The binder covered a mostly helical surface of a MarR family winged helix-turn-helix transcriptional regulator from Paenibacillus, where nonpolar side chains lay among polar and charged ones. All structures and outcomes here were computed, and none was tested in the lab.

Target: MSTDHKPDMPQINRALIEQIRENSARAVLFHQAIADEYGLNATDHKCLMFLSQGEGEGVTAGQLAELTGLTTGAVTSIIDRLEKAGFARREKDPNDRRKVIVRAIPEQVARIGERFRSIQDNTLKLLSRYSEQELQVILDFLQASNQMSMDEIERIHGKD

Starting design of the 64-residue binder: MKMTKEEFMKELFEEAREIAGEYIFTVNLMIPYMMNQTPDDEEFTEKDLKAYLSFLKFVVEALQ

Modelled complex:
């Protein structure tokens, strides 16, 4: 606008704007790298989420088909993939040995959690490099930025 | 009742706070990752909310 190709922005403001963009781009790359590590598609992930219902008690293939809206054949294929990848296992129902239930494998679910816990630990270590006053400024900025983003989303949806 | 992805994420963040304990930051990082695997136009139900929360609870218990 009034600064059409005549930058008068302080160097620190330019650097912050660039790092905000870089941080967003790296978050995308990070999530993609996590997804690539496990080798599961979106439907596989959704089925894995449903297998955790009832505190990991598991479900039958028929129940999983009902919960997901997929055919029993499709669900059976997904269960095969989850089992081969080590995320799930077929077991007999302890209360009815004629039933086969599918459970998430706790050790494999824990590995997903450990990945994100490691990020938490590193983030806490990073935060420890700053004083409380410095952290308060960072917090104020992030909260204002989040509110600004929500306001822009509302404008796009036409709520104004 | 169906929810948009945005409405679902808001509800999921709110409900997950109750189960996260000391792992609240871990859970908060997992939610965007889990939601990144879903189409932006997907609709969500209360059944989905229970499944996602159960998964997060399962992870928190496994980390302990």
């Amino acid at each position: 606008m009034s600064t059409d190709h005549k930058p008068d922005m302080p160097q620190i403001n330019r650097a912050l704007i660039e790092q905000i963009r870089e941080n967003s781009a790296r978050a995308v790359l990070f999530h993609q790298a996590i997804a690539d590590e496990y080798g599961l598609n979106a439907t596989d992930h959704k089925c894995l989420m449903f297998l955790s219902q009832g505190e990991g008690e598991g479900v039958t293939a028929g129940q999983l088909a009902e919960l997901t809206g997929l055919t029993t054949g499709a669900v059976t294929s997904i269960i095969d993939r989850l089992e081969k990848a080590g995320f799930a296992r077929r077991e007999k129902d302890p209360n009815d040995r004629r039933k086969v239930i599918v459970r998430a494998i706790p050790e494999q679910v824990a590995r997903i959690g450990e990945r994100f816990r490691s990020i938490q630990d590193n983030t806490l270590k990073l935060l420890s490099r700053y004083s409380e006053q410095e952290l308060q400024v960072i917090l104020d900025f992030l909260q204002a930025s989040n509110q600004m983003s929500m306001d822009e989303i509302e404008r796009i949806h036409g709520k104004d | 009742m169906k929810m948009t992805k945005e409405e679902f994420m808001k509800e999921l963040f709110e409900e997950a706070r109750e189960i996260a304990g000391e792992y609240i930051f871990t859970v908060n990082l997992m939610i965007p990752y889990m939601m990144n695997q879903t189409p932006d136009d997907e609709e969500f139900t209360e059944k989905d909310l229970k499944a996602y929360l159960s998964f997060l609870k399962f992870v928190v218990e496994a980390l302990q």

Each mutant was made from the best design so far, the working design, and compared with it.

The first mutant combined E22→S, in a binder loop that grazed target Q120, with Y33→M in helix 2, where the tyrosine lay against target H31, I34, A35, H45 and F116. Predicted affinity fell, and no reliable binding pose emerged. Losing such a well-surrounded ring was a plausible cause, though the serine may have contributed.

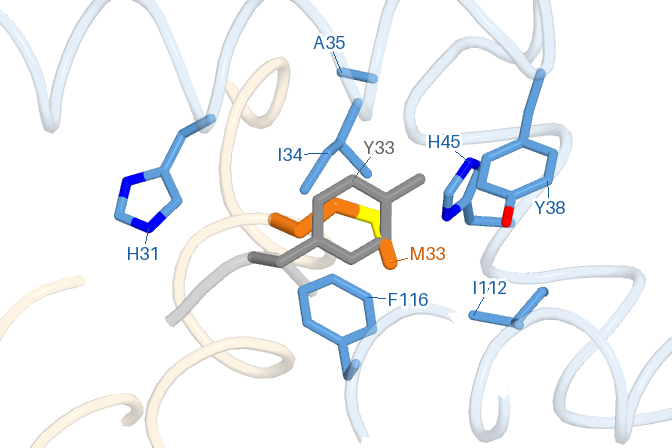
Y33→M near target H31, I34, H45 and F116, with the old side chain gray, the new one orange and target residues blue. Each close-up shows one of several predicted models, with close polar atoms joined by dashes; a bond that most other predictions lack is treated as absent in the text.

L29→K and M34→Q changed helix 2 residues that rested on the target, the leucine on F116 and I119 and the methionine on M49. Predicted affinity dropped sharply, leaving the binder's placement uncertain. Both put polar groups against greasy surfaces, which probably cost hydration without supplying partners.

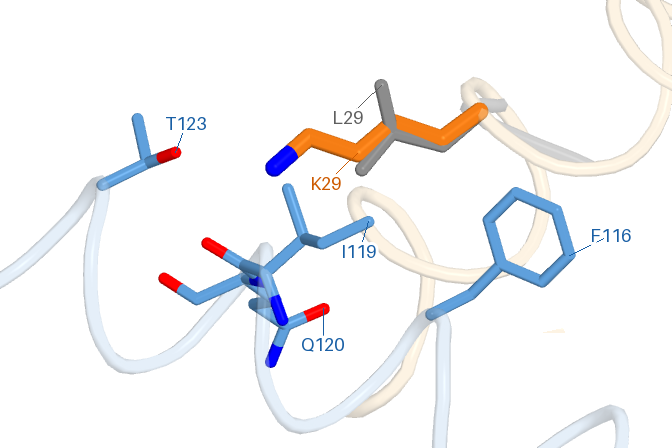
L29→K, laid onto the earlier design's pose, near target F116 and I119.

In helix 3, S54→A replaced a serine touching target Q53. Predicted affinity held level. Alanine kept that contact, although binder A51 lost its own with Q53, so the hydroxyl seemed dispensable.

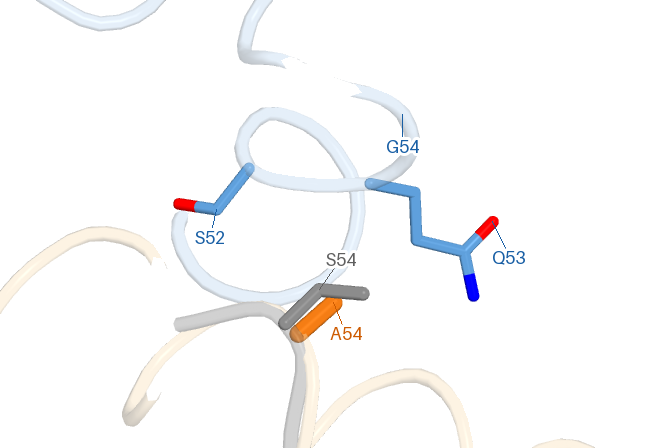
S54→A beside target S52, Q53 and G54.

M30→G removed a helix 2 side chain that leaned on target F116. This mutant was expected to be a weaker binder, and it had no dependable pose. Glycine likely both emptied a nonpolar contact and loosened the helix.

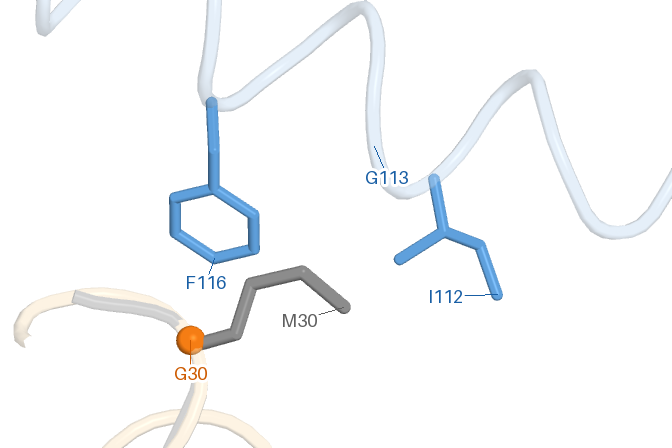
M30→G near target I112, G113 and F116.

Next came V59→W and A62→V in helix 3, where the valine skimmed target V109 and G113 and the alanine met target A110. Predicted affinity decreased, and the complex could not be modelled with confidence. There may have been too little room for one or both larger side chains.

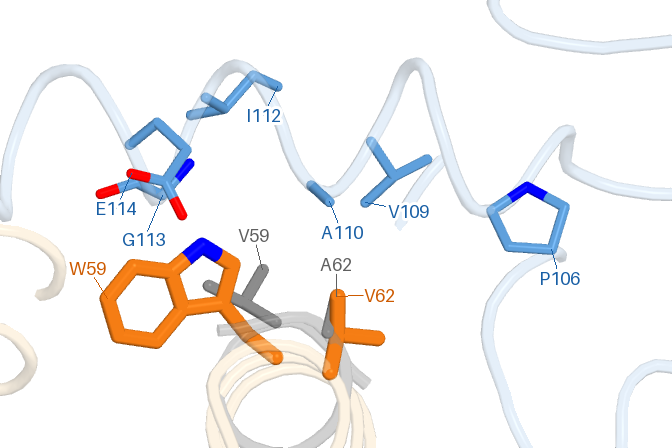
V59→W and A62→V near target V109, A110 and G113.

T26→V was paired with F55→Y. The helix 2 threonine touched target F116 and R117 and hydrogen-bonded to Q120, while the helix 3 phenylalanine sat against target L48, M49, S52 and V109. Predicted affinity rose, making this the working design. Valine gave up the side-chain hydrogen bond but kept the backbone one and packed against all the same residues; tyrosine kept its neighbors except L48. Elsewhere, binder F25 reached target I119 and binder N36 formed a backbone bond with target A42, while the salt bridge from binder E42 to target K46 disappeared. Valine may have suited the nonpolar F116 better, but neither substitution was tested alone.

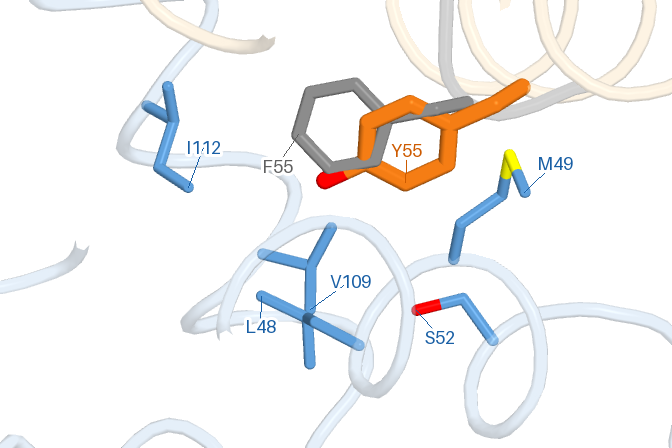
F55→Y among target L48, M49, S52 and V109.

P32→Q changed a helix 2 proline that brushed target H31, and Y55→F restored the earlier ring against target M49, S52 and V109. Predicted affinity barely moved, so both were left behind. Glutamine hydrogen-bonded to H31, and phenylalanine matched the tyrosine's contacts. This hinted that the hydroxyl mattered little, unless the two substitutions offset each other.

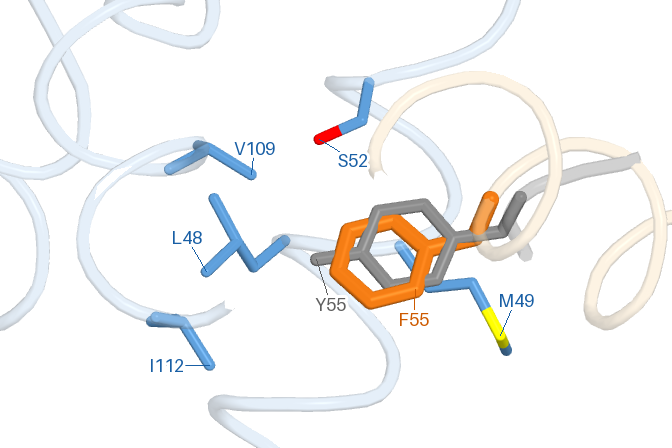
Y55→F near target M49, S52 and V109.

Y23→R replaced a loop tyrosine lying on target R117, and Y55→L replaced the ring on target M49, S52 and V109. A much weaker binder was predicted, with no trustworthy pose. Arginine could have repelled R117, and leucine could have underfilled the ring's space.

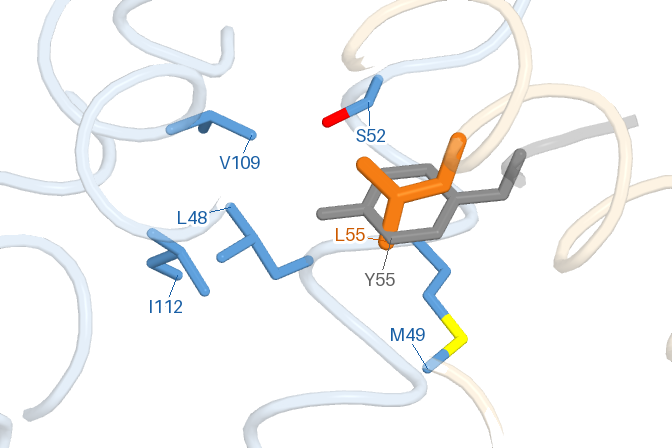
Y55→L near target M49, S52 and V109.

Q64→E altered the binder's last residue, which had no lasting contact with the target. Predicted affinity was essentially unchanged. Glutamate found no partner either, as might be expected of a free chain end.

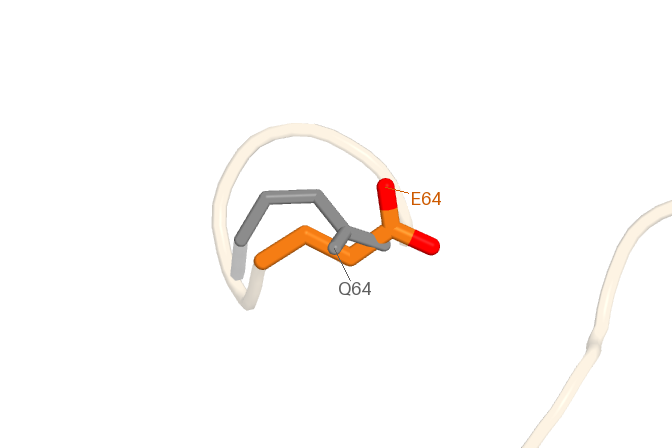
Q64→E, with no target residue close enough to draw.

At the start of helix 2, I24→K replaced a residue that only glanced off target Q120. Predicted affinity decreased. Lysine made no stable contact, and binder E22, Y23 and F25 lost interactions with target Q120, R117 and I119, respectively. The isoleucine may have helped position this stretch.

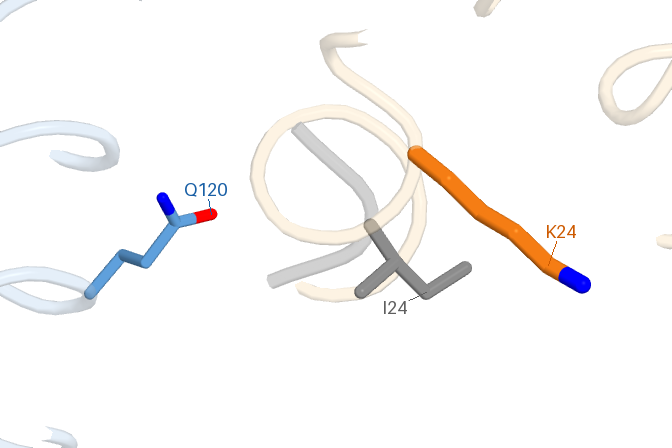
I24→K near target Q120.

V26→I enlarged the residue nestled among target F116, R117 and Q120. Again the prediction was for a weaker binder. Isoleucine kept those contacts, and some appeared farther away, but binder E22 and F25 lost backbone bonds to Q120 and binder Y23 left R117. The extra carbon apparently nudged its neighbors off the target.

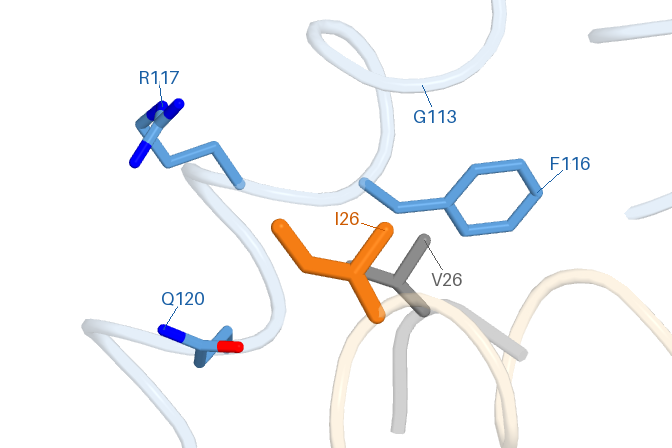
V26→I among target F116, R117 and Q120.

Y55→I, on its own, exchanged the ring facing target M49, S52 and V109 for a branched side chain. Predicted affinity fell steeply, and no convincing pose remained. Greasiness alone was evidently insufficient: the site seemed to need an aromatic ring's reach and flatness, and isoleucine is also less comfortable in a helix.

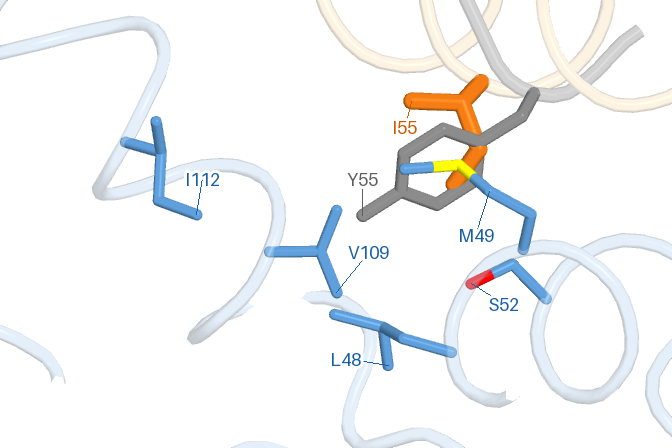
Y55→I near target M49, S52 and V109.

I24→G came with F25→M. The isoleucine had slight contact with target Q120, and the phenylalanine lay on target I119, Q120 and T123. Predicted affinity went down. Methionine traded I119 for L124, glycine stayed marginal, and binder E22 and N36 lost their backbone bonds to the target. Flexibility from glycine could have been responsible, but the two effects were not separated.

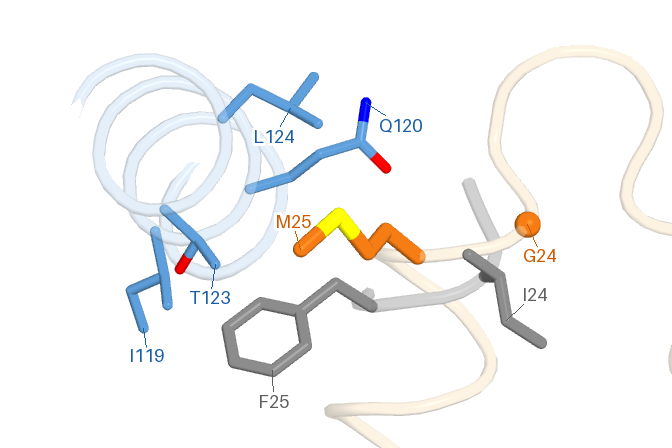
I24→G and F25→M near target I119, Q120, T123 and L124.

F25→Q alone put an amide in place of that same ring on target I119, Q120 and T123. Predicted affinity increased, and the mutant became the working design. Glutamine let go of I119 but kept the other contacts, including the backbone bond to Q120, and added a hydrogen bond to T123. This fairly polar patch probably rewarded a side chain able to pair with it.

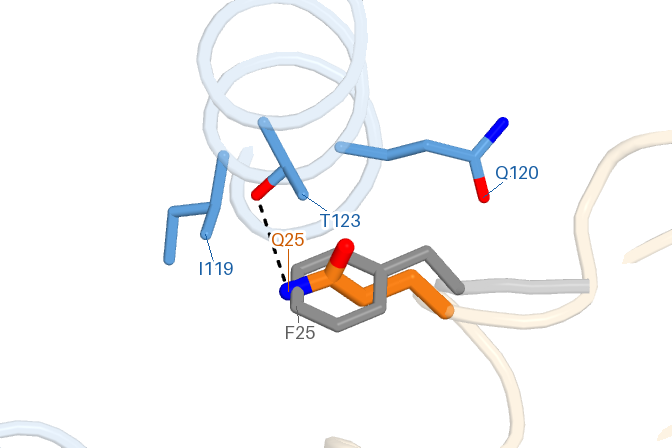
F25→Q near target I119, Q120 and T123.

E22→P and V26→D changed two residues whose backbones bonded to target Q120, the valine also touching target F116 and R117. The result was expected to be a far weaker binder and could not be placed reliably. Proline restricts the backbone and lacks an amide hydrogen, while aspartate brought charge beside F116; either could have disrupted the site.

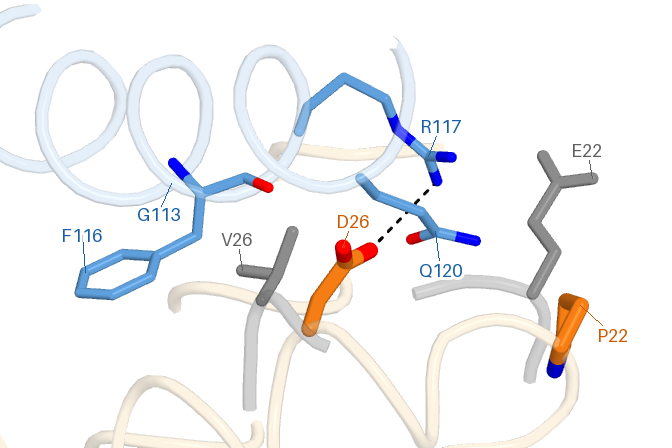
E22→P and V26→D near target F116, R117 and Q120.

V26→M lengthened the residue by target F116, R117 and Q120, while Y33→H shrank the ring on target I34, A35, H45 and F116. There was a large fall in predicted affinity and no credible pose. Methionine may have crowded its site, and the more polar histidine may have covered the tyrosine's patch poorly.

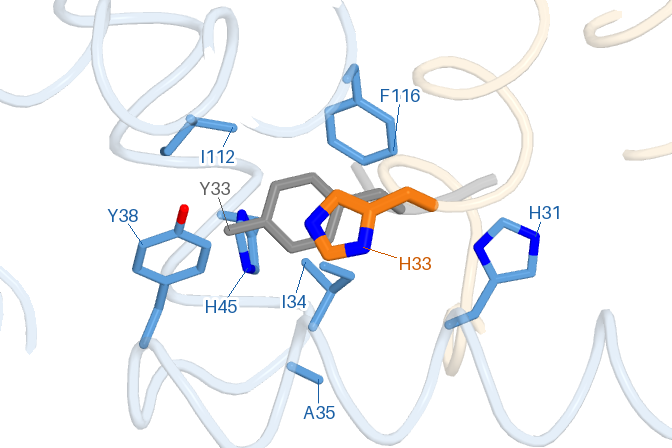
Y33→H near target I34, A35, H45 and F116.

D48→E extended a helix 3 residue with no consistent target contact. Predicted affinity stayed about the same, and the substitution was not kept. Glutamate did form a salt bridge with target K46, but such pairs often barely repay the cost of shedding water.

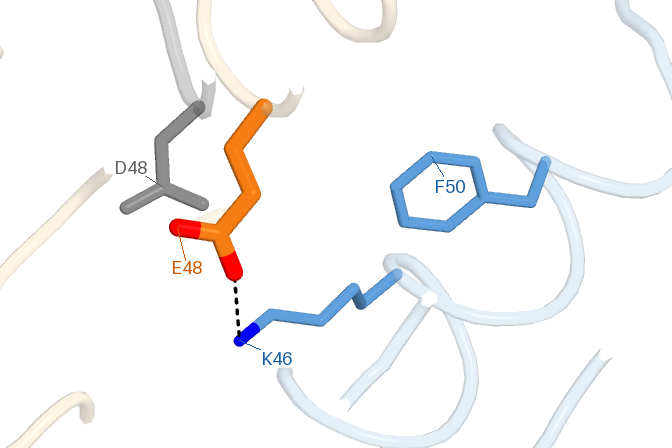
D48→E near target K46 and F50.

A51→L and F58→M changed helix 3, where the alanine touched target F50 and the phenylalanine touched target P106 and V109. Predicted affinity rose greatly, and both were kept. Leucine spanned target K46, M49 and F50, while methionine settled against target S52. Binder N36 gained a hydrogen bond to the backbone of target L40, binder Q37 met target N41, and binder D48 paired with K46. Leucine plausibly filled spare nonpolar space, though methionine may also have let the helix seat better.

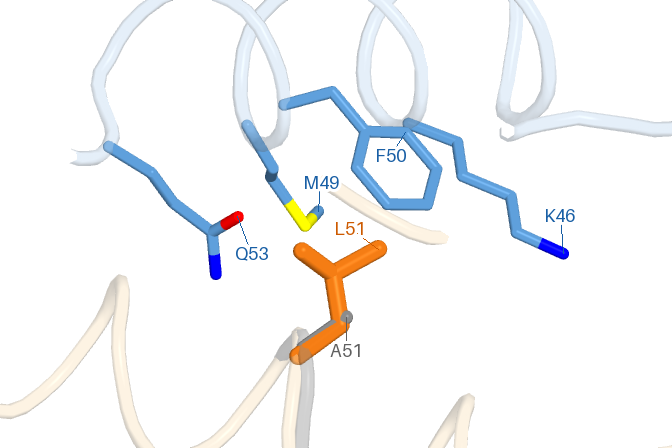
A51→L near target K46, M49 and F50.

That mutant was the best overall, carrying F25→Q, T26→V, A51→L, F55→Y and F58→M. It had a confidently modelled interface and was expected to be a much stronger binder than the start.

Final design: MKMTKEEFMKELFEEAREIAGEYIQVVNLMIPYMMNQTPDDEEFTEKDLKLYLSYLKMVVEALQ

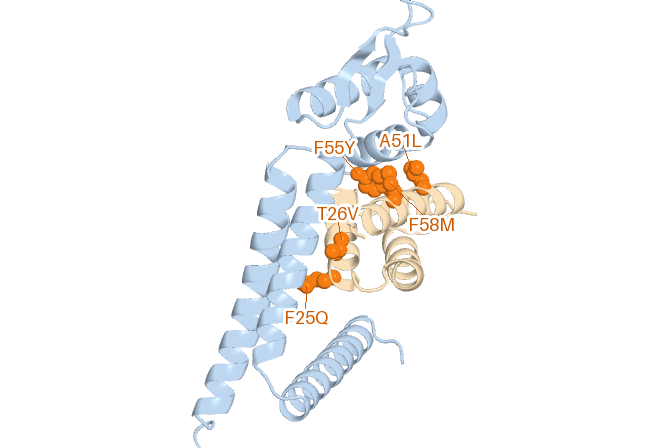
The final complex, with the target pale blue, the binder pale orange and side chains that differ from the start as orange spheres.

For this target, the predictions favored nonpolar cover over two patches. Around target F116, that meant a compact valine at binder position 26, with L29, M30 and the large ring of Y33. Around target M49 and F50, it meant an aromatic ring at binder position 55, supported by M34 and Y52, and leucine at 51 together with methionine at 58. At the polar edge, the predictions favored glutamine at 25 facing target T123, and an undisturbed binder backbone from 22 to 26 bonding to target Q120.

The substitutions to avoid were isoleucine at binder positions 26 or 55, glycine at 30 and lysine at 24. Paired substitutions also argued, less directly, against polar groups on the greasy patches, replacing Y23 or Y33, and extra bulk at 59 and 62. The changes tried at 48, 54 and 64 made little predicted difference, even when one added a salt bridge.